# Side-chain changes in a nanobody against a Thermoproteus RNA polymerase

A tryptophan on a β-strand marks the binding site on the target, a DNA-directed RNA polymerase from Thermoproteus, possibly represented here by a single domain. Tyrosines, lysines and aliphatic residues surround it. The binder is a 126-residue nanobody. All structures and binding outcomes come from computed predictions, not measurements.

Target: MQFKEKVEDIRNLEGSLKRILLSGDAEADLEIPLDLLNLNMNKNDVIIINIDKNKDENYKNKYDIYMWGILYSKNNNISYISIGGLIFKIKIDLLYNVGDKLYIGIKFSS

Starting nanobody: QVQLQESGGGLVAAGGSLRLSCAASGNNYKFSTMGWYRQAPGKERELVASINYRGITNYADSVKGRFTISRDNAKNTVYLAMASLKPEDTAVYYCAAVDINFLSGDGSDEDDYDYWGQGTQVTVSS

This is the structural model for those sequences.
Amino acid sequence: MQFKEKVEDIRNLEGSLKRILLSGDAEADLEIPLDLLNLNMNKNDVIIINIDKNKDENYKNKYDIYMWGILYSKNNNISYISIGGLIFKIKIDLLYNVGDKLYIGIKFSS
Amino acid sequence: QVQLQESGGGLVAAGGSLRLSCAASGNNYKFSTMGWYRQAPGKERELVASINYRGITNYADSVKGRFTISRDNAKNTVYLAMASLKPEDTAVYYCAAVDINFLSGDGSDEDDYDYWGQGTQVTVSS
């Protein structure tokens, strides 16, 4: 599944983490260590998020950030993914099962 | 290219201790997760321990309380302190690492690791 998203806000969290608030194809909330990745993301940037059950072995050529997590909860058309303790929340039913391992790729569109 | 090099293996008596080290060669490499795997004769390779960039660890049940993983991010080095060694710990121990651009979950999936060392033999005699 692929989502086109706009960065609405970037908030600091402890431990060099950022909380990224997204709108577009679905409202979303993503915790990532932007400073560690040496990535420059700004408000109003457009990103593409890809979610799949299968690892893309060519991820280094396709994505600026690649991750995997566990879909640990679905409530009221909201899906929650834990990425090694980082939370990715997206306001859509991803049509996967709770407990599924999901791969997430992010590409900056600018 | 990244090269992982293990050291600290050898022969040790049961109940003894060893400390494995694994250093990455090359400039400016960063890793999201580093880990240790082992393969005993006639067995499949298995996770021993992993540690991510946040310091979150994962251990095989068979080594919990006896082994400790740690990392030095400034040196791109991962360590495995092994205590109370048993003959069943005899194996080739492999260092492995995941590229920083891949934020792996708990480090338990062998297929997530991009880089592997040559392995170092640990032999625990009774």
């Amino acid at each position: 599944m692929q989502f086109k998203e706009k960065v609405e806000d970037i908030r600091n969290l402890e431990g060099s983490l950022k909380r990224i608030l997204l709108s577009g194809d679905a409202e979303a909330d993503l915790e990532i260590p932007l400073d560690l990745l040496n990535l420059n993301m700004n408000k109003n940037d457009v990103i593409i998020i890809n979610i799949d059950k299968n690892k893309d072995e060519n991820y280094k050529n396709k994505y600026d950030i690649y991750m995997w997590g566990i879909l640990y909860s679905k409530n009221n058309n909201i899906s929650y993914i834990s990425i090694g303790g980082l939370i990715f929340k997206i306001k859509i039913d991803l049509l996967y099962n709770v407990g599924d391992k999901l791969y997430i790729g992010i590409k900056f569109s600018s | 290219q990244v090269q992982l090099q293990e050291s600290g293996g050898g022969l040790v008596a049961a109940g003894g201790s060893l400390r494995l080290s694994c250093a990455a060669s090359g400039n400016n490499y960063k890793f999201s997760t580093m880990g240790w795997y082992r393969q005993a004769p006639g067995k499949e390779r298995e996770l021993v321990a992993s540690i991510n960039y946040r310091g979150i660890t994962n251990y095989a049940d068979s080594v919990k309380g006896r082994f400790t993983i740690s990392r030095d991010n400034a040196k791109n080095t991962v360590y495995l302190a092994m205590a109370s060694l048993k003959p069943e710990d005899t194996a080739v121990y492999y260092c492995a690492a995941v590229d920083i651009n891949f934020l792996s979950g708990d480090g338990s999936d062998e297929d997530d690791y991009d880089y592997w060392g040559q392995g170092t033999q640990v032999t625990v005699s009774s």

Numbering is sequential along each chain, not by an antibody scheme. Each design alters the incumbent, the best nanobody so far, and is compared with it.

## 1. N52S+F102R

The binder's Asn52 (CDR2) grazes target Gly84, while its Phe102 (CDR3) rests against target Lys55, Tyr59, Tyr66, Met67, Trp68 and Tyr103. Predicted affinity roughly matches that of the incumbent, which stays. Ser52 hydrogen-bonds to the Gly84 backbone. Arg102 keeps contact with Tyr59, Tyr66 and Trp68 but brings positive charge near Lys55, so gains and losses may cancel.

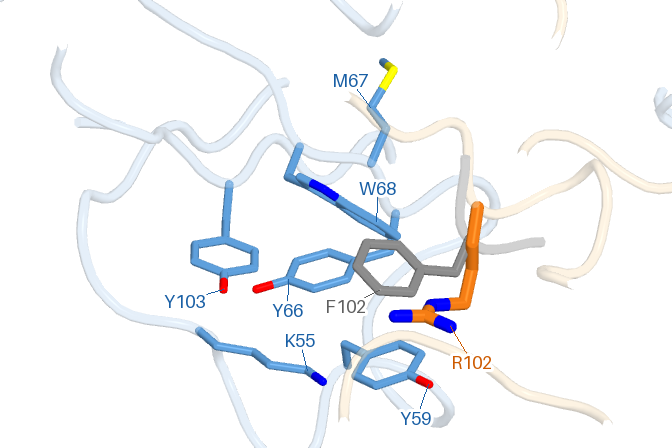
F102R, old side chain gray and new orange, with target Lys55, Tyr59, Tyr66 and Trp68 in blue. Each close-up shows one of several predicted models, with close polar atoms joined by dashes; a bond that most other predictions lack is treated as absent in the text.

## 2. F102L+L103K

Next to Phe102, the binder's Leu103 contacts target Pro33 and Met67 and forms backbone hydrogen bonds with Tyr66 and Trp68. The changes are predicted to leave the nanobody binding far less tightly. No reliable pose emerges. Losing a ring and placing charge on a nonpolar patch are both plausible causes.

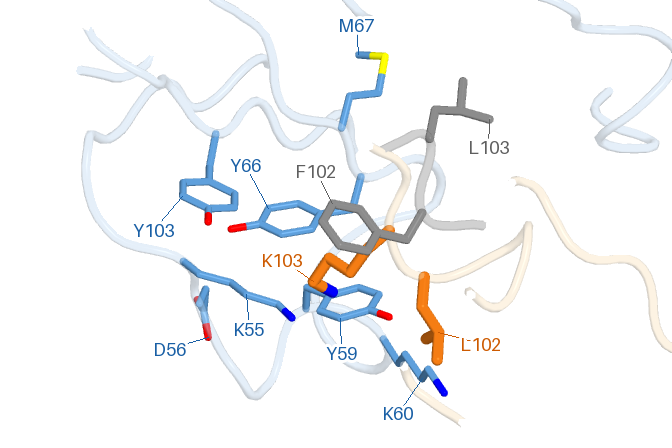
F102L+L103K laid onto the earlier pose, with target Lys55, Tyr59, Tyr66 and Met67.

## 3. D99S+F102A

In CDR3, Asp99 forms a salt bridge with target Lys60, and Phe102 lies among the target's aromatics. Predicted binding is worse than the incumbent's. Ser99 loses the bridge, and Ala102 retains only Tyr59 and Trp68, suggesting that a methyl group underfills this space, although either change could contribute.

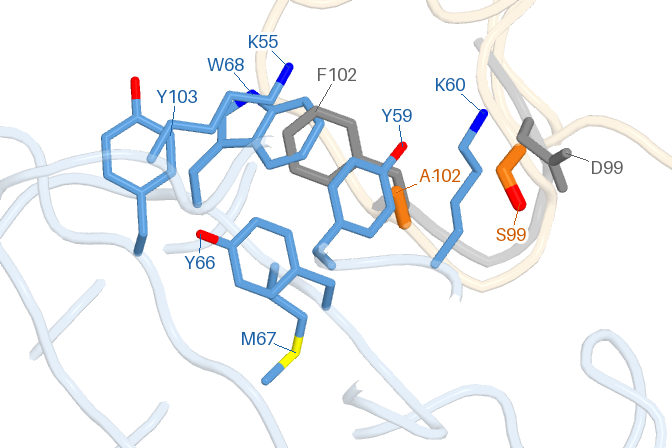
D99S+F102A with target Tyr59, Lys60, Tyr66 and Trp68.

## 4. S32G+S104G

The binder's Ser32 (CDR1) has no consistent target contact, and its Ser104 (CDR3) lies against target Trp68. The pair produces weaker predicted binding. Gly104 only brushes Trp68, Ile83 and Gly84, and the salt bridge to Lys60 from binder Asp99 disappears. The glycines may loosen the loops, but their effects cannot be separated.

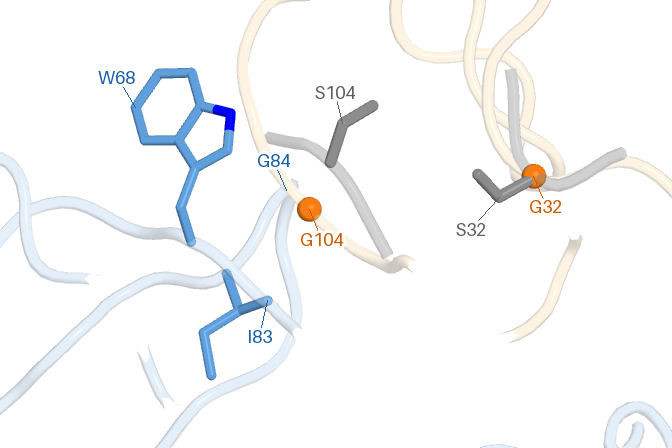
S32G+S104G with target Trp68, Ile83 and Gly84.

## 5. N52Y+D109Y

The binder's Asn52 sits at the edge of target Gly84, and its Asp109 (CDR3) pairs with target Lys101. Computed affinity decreases. The new Tyr52 scarcely reaches target Leu86, while Tyr109 settles against Trp68. That packing apparently fails to repay the overall disturbance, which includes lost salt bridges to Lys101 and Lys60.

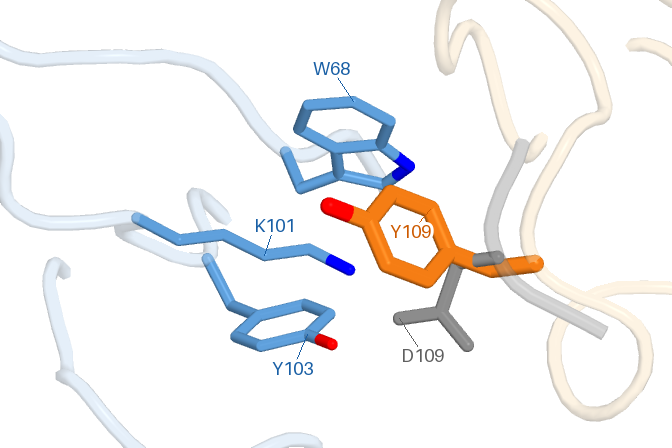
D109Y with target Trp68, Lys101 and Tyr103.

## 6. F102Y+D109P

These changes replace the binder's ring in the aromatic cluster and its partner for target Lys101. The nanobody is predicted to bind more tightly, and this design becomes the incumbent. Tyr102 keeps target Tyr59, Tyr66, Met67 and Trp68, Pro109 hardly contacts Lys101, and binder Arg54 gains a hydrogen bond to the Gly84 backbone. Retaining a ring while stiffening CDR3 may help, though neither change is isolated. The salt bridges from positions 99 and 109 are both absent, so neither appears essential.

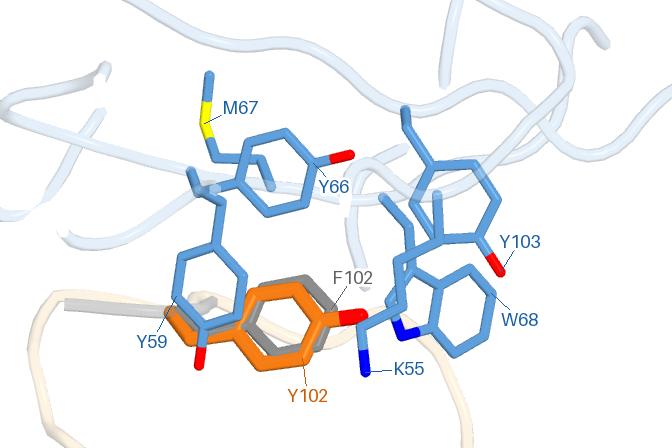
F102Y with target Tyr59, Tyr66, Met67 and Trp68.

## 7. Y29V+S104G

The binder's Tyr29 (CDR1) makes no lasting target contact, while Ser104 rests on target Trp68. Predicted binding is about on par with the incumbent's, and the changes are not kept. Val29 also makes no steady contact, and Gly104 only skims the surface. Binder Gly105 loses its backbone hydrogen bond to Trp68, apparently at little net cost.

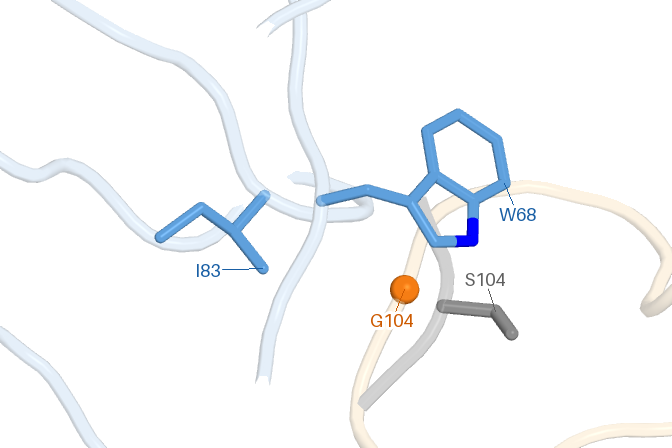
S104G with target Trp68 and Ile83.

## 8. K30L+Y53F

The binder's Lys30 (CDR1) grazes target Leu36 and Asn38, and its Tyr53 (CDR2) covers Pro33 and Leu36. The result is weaker predicted binding. Leu30 now meets Leu36, while Phe53 keeps Pro33 and trades Leu36 for Leu86. These reasonable nonpolar contacts do not explain the decline.

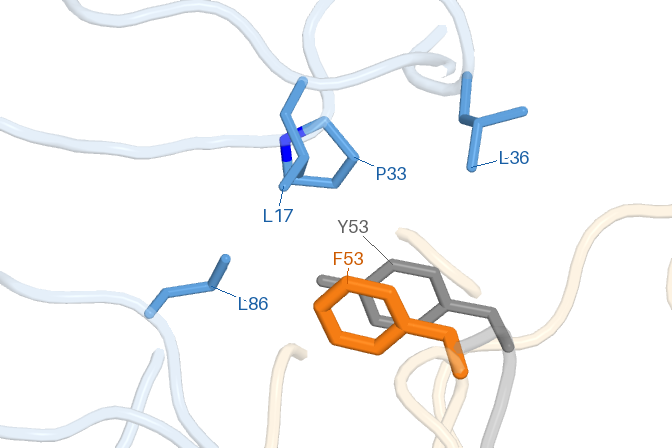
Y53F with target Pro33, Leu36 and Leu86.

## 9. D106N+D112Y

In CDR3, Asp106 lightly touches target Trp68 and Gly84, while Asp112 forms a salt bridge with Lys55 and a hydrogen bond with Trp68. Predicted affinity falls. Asn106 remains peripheral. Tyr112 lies against target Lys55, Tyr66 and Trp68, and binder Tyr102 loses Met67 and Trp68. The added ring may compete with the existing one while sacrificing a charge pair.

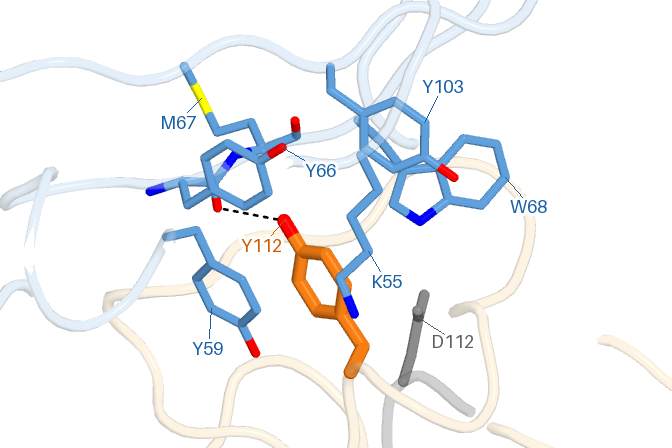
D112Y with target Lys55, Tyr66, Met67 and Trp68.

## 10. R54W+D99N

The binder's Arg54 (CDR2) hydrogen-bonds to the target's Gly84 backbone and contacts Leu86, while Asp99 now lacks a steady partner. The pair is expected to leave binding less tight. Trp54 meets target Pro33 and Leu86 without the hydrogen bond, and Asn99 brushes Asn38. Binder Tyr53 loses Pro33, suggesting that the indole displaces its neighbor.

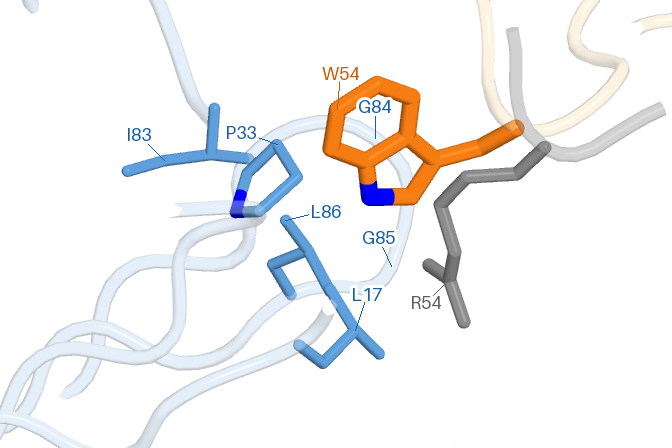
R54W with target Pro33, Gly84 and Leu86.

## 11. N101L+G105M

In CDR3, Asn101 hydrogen-bonds to the backbones of target Asp64 and Tyr66, and Gly105 pairs with the Trp68 backbone. Predicted binding is far worse than the incumbent's. With no dependable pose, any reason is tentative: leucine lacks a polar side chain, and methionine may crowd a loop that runs close to the target strand.

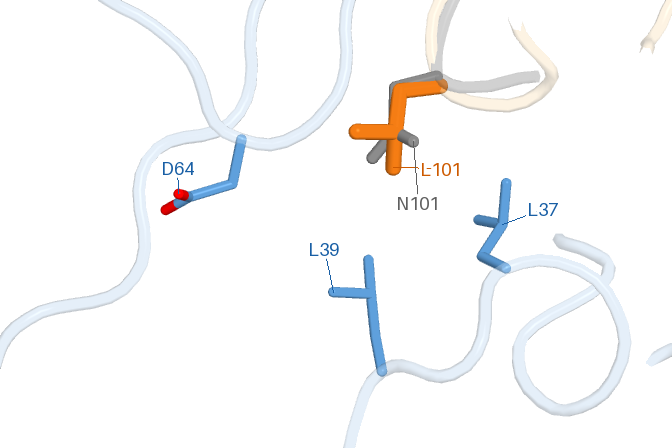
N101L with target Leu37, Leu39 and Asp64.

## 12. I56L+D106P

The binder's Ile56 (CDR2) just reaches target Gly84, and Asp106 skims Trp68 and Gly84. The changes produce tighter predicted binding and form the new incumbent. Leu56 stays marginal and Pro106 has no steady contact, but binder Ser108 gains a hydrogen bond to Trp68 as Gly105 loses its own. Proline may favor a useful loop shape, although Leu56 could also contribute.

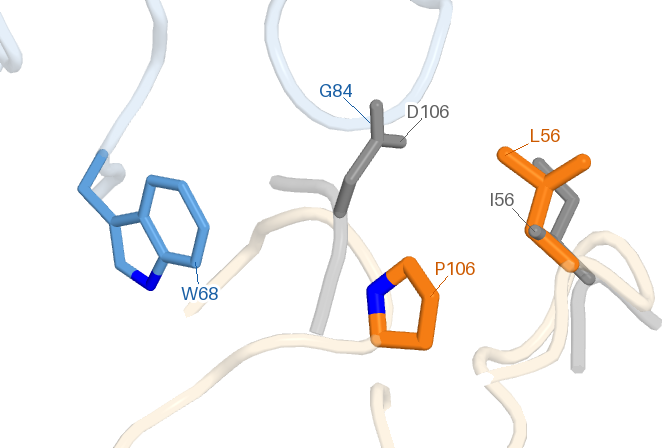
I56L+D106P with target Trp68 and Gly84.

## 13. Y53F+N101K

The binder's Tyr53 covers target Pro33 and Leu36, and Asn101 bonds to the Asp64 and Tyr66 backbones. Computed affinity is about unchanged, so the incumbent stays. Phe53 keeps both contacts and adds Leu86, while Lys101 of the binder retains only the Tyr66 backbone pairing. The tyrosine hydroxyl and the Asp64 bond seem dispensable here, unless the changes offset each other.

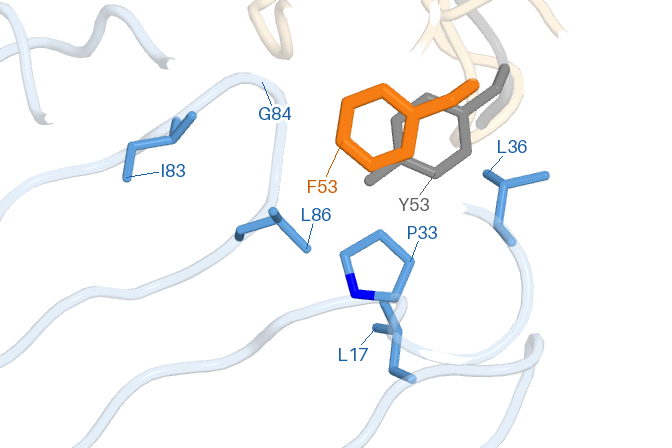
Y53F with target Pro33, Leu36 and Leu86.

## 14. R54T+N101R

The binder's Arg54 lies on target Leu86, and Asn101 again bonds to Asp64 and Tyr66. The nanobody is predicted to bind far less tightly. Thr54 keeps Leu86 and bonds to the Gly84 backbone, and Arg101 keeps the Tyr66 pairing. Binder Tyr53 loses Leu36, and Ser104 loses its hydrogen bond to Trp68. The contacts hardly explain so large a drop, since lysine at 101 also forfeits the Asp64 bond.

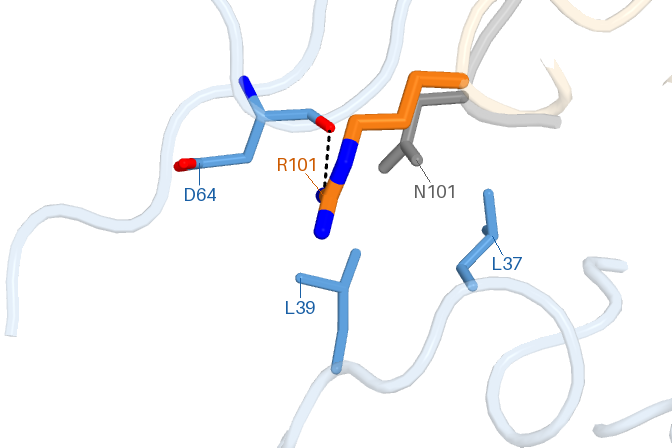
N101R with target Leu37, Leu39 and Asp64.

## 15. L56V+S104L

The binder's Leu56 grazes target Gly84, while Ser104 both touches and hydrogen-bonds to Trp68. Predicted binding is much worse than the incumbent's. Val56 loses contact, Leu104 lands on target Met67, and binder Tyr102 loses Lys55, Met67 and Trp68. Bulk at 104 plausibly pushes the ring out of place.

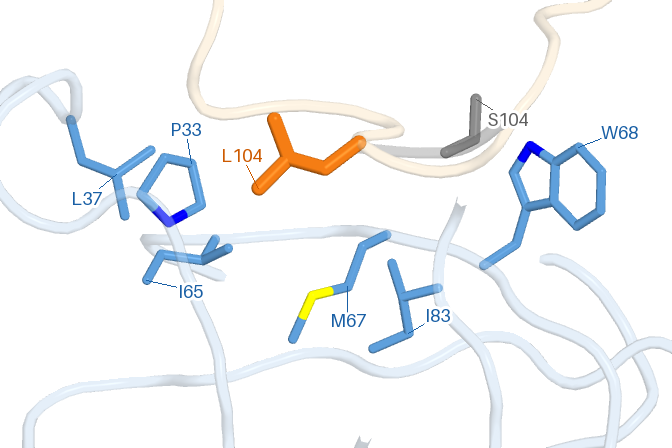
S104L with target Met67, Trp68 and Ile83.

## 16. Y29V+S104G

The changes of design 7 return on the later incumbent, where Tyr29 still has no steady contact and Ser104 bonds to target Trp68. They produce tighter predicted binding and are carried forward. Val29 gains no contact, Gly104 brushes target Trp68, Ile83 and Gly84, and binder Leu56 now packs against Gly84. Because only I56L+D106P distinguishes the two backgrounds, the benefit appears to depend on that pair, perhaps because glycine suits the reshaped loop.

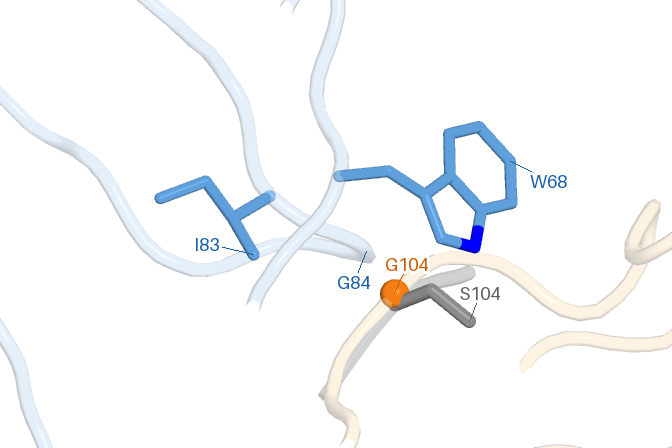
S104G with target Trp68, Ile83 and Gly84.

## 17. L103W+G105N

The binder's Leu103 contacts target Pro33 and Met67 while pairing with the strand backbone, and Gly105 skims Trp68 and Gly84. Predicted affinity decreases sharply. Trp103 keeps the backbone bonds and Pro33 but trades Met67 for Ile83, and Asn105 bonds to the Gly84 backbone. Binder Lys30 loses Leu36 and Tyr53 loses Pro33, suggesting that the added bulk unseats the other loops.

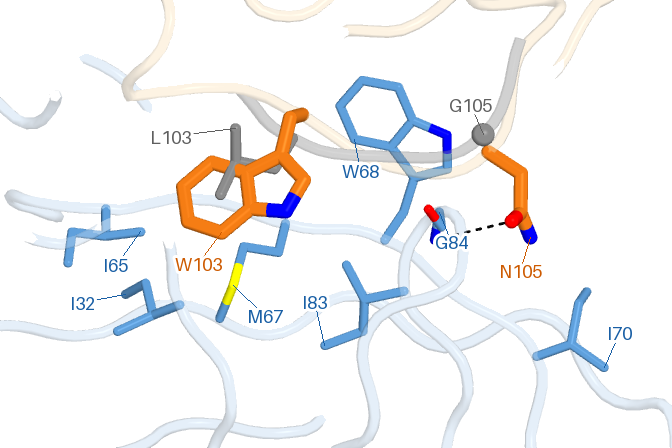
L103W+G105N with target Met67, Trp68, Ile83 and Gly84.

## What the predictions favor

Design 16 is the best overall, with a confidently modelled interface and far stronger predicted binding than the start. It carries Y29V+I56L+F102Y+S104G+D106P+D109P.

Final nanobody: QVQLQESGGGLVAAGGSLRLSCAASGNNVKFSTMGWYRQAPGKERELVASINYRGLTNYADSVKGRFTISRDNAKNTVYLAMASLKPEDTAVYYCAAVDINYLGGPGSPEDDYDYWGQGTQVTVSS

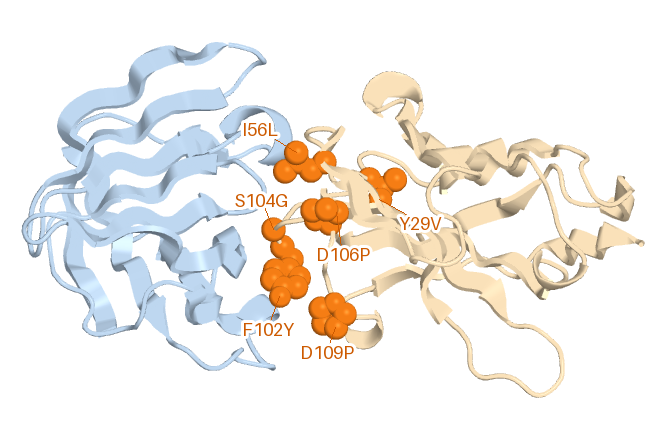
The final complex, target pale blue and binder pale orange, with side chains that differ from the start as orange spheres.

The predictions favor a CDR3 whose positions 101 and 103 pair with the target backbone at Tyr66 and Trp68. Position 102 suits a large side chain, tyrosine in the best design, against target Tyr59, Tyr66, Met67 and Trp68. Position 103 suits leucine on target Pro33 and Met67. Small residues at 104 and 105 and prolines at 106 and 109 accompany the best results, although paired changes leave individual credit uncertain.

Around this core, the binder's aromatic residue at 53, Ile100 and Lys30 cover the target's Pro33, Leu36 and Leu37 patch, and Asn52, Arg54 and Leu56 meet Gly84 and Leu86. Binder Ser108 hydrogen-bonds to Trp68, while Asp112 and Asp114 pair with target Lys55 and Lys60.

The predictions disfavor designs with a smaller residue at 102, lysine or tryptophan at 103, leucine or arginine at 101, bulk at 104 or 105, or extra rings at 52, 54, 109 or 112. New contacts appear to be of little use when they displace those already holding the loops in place.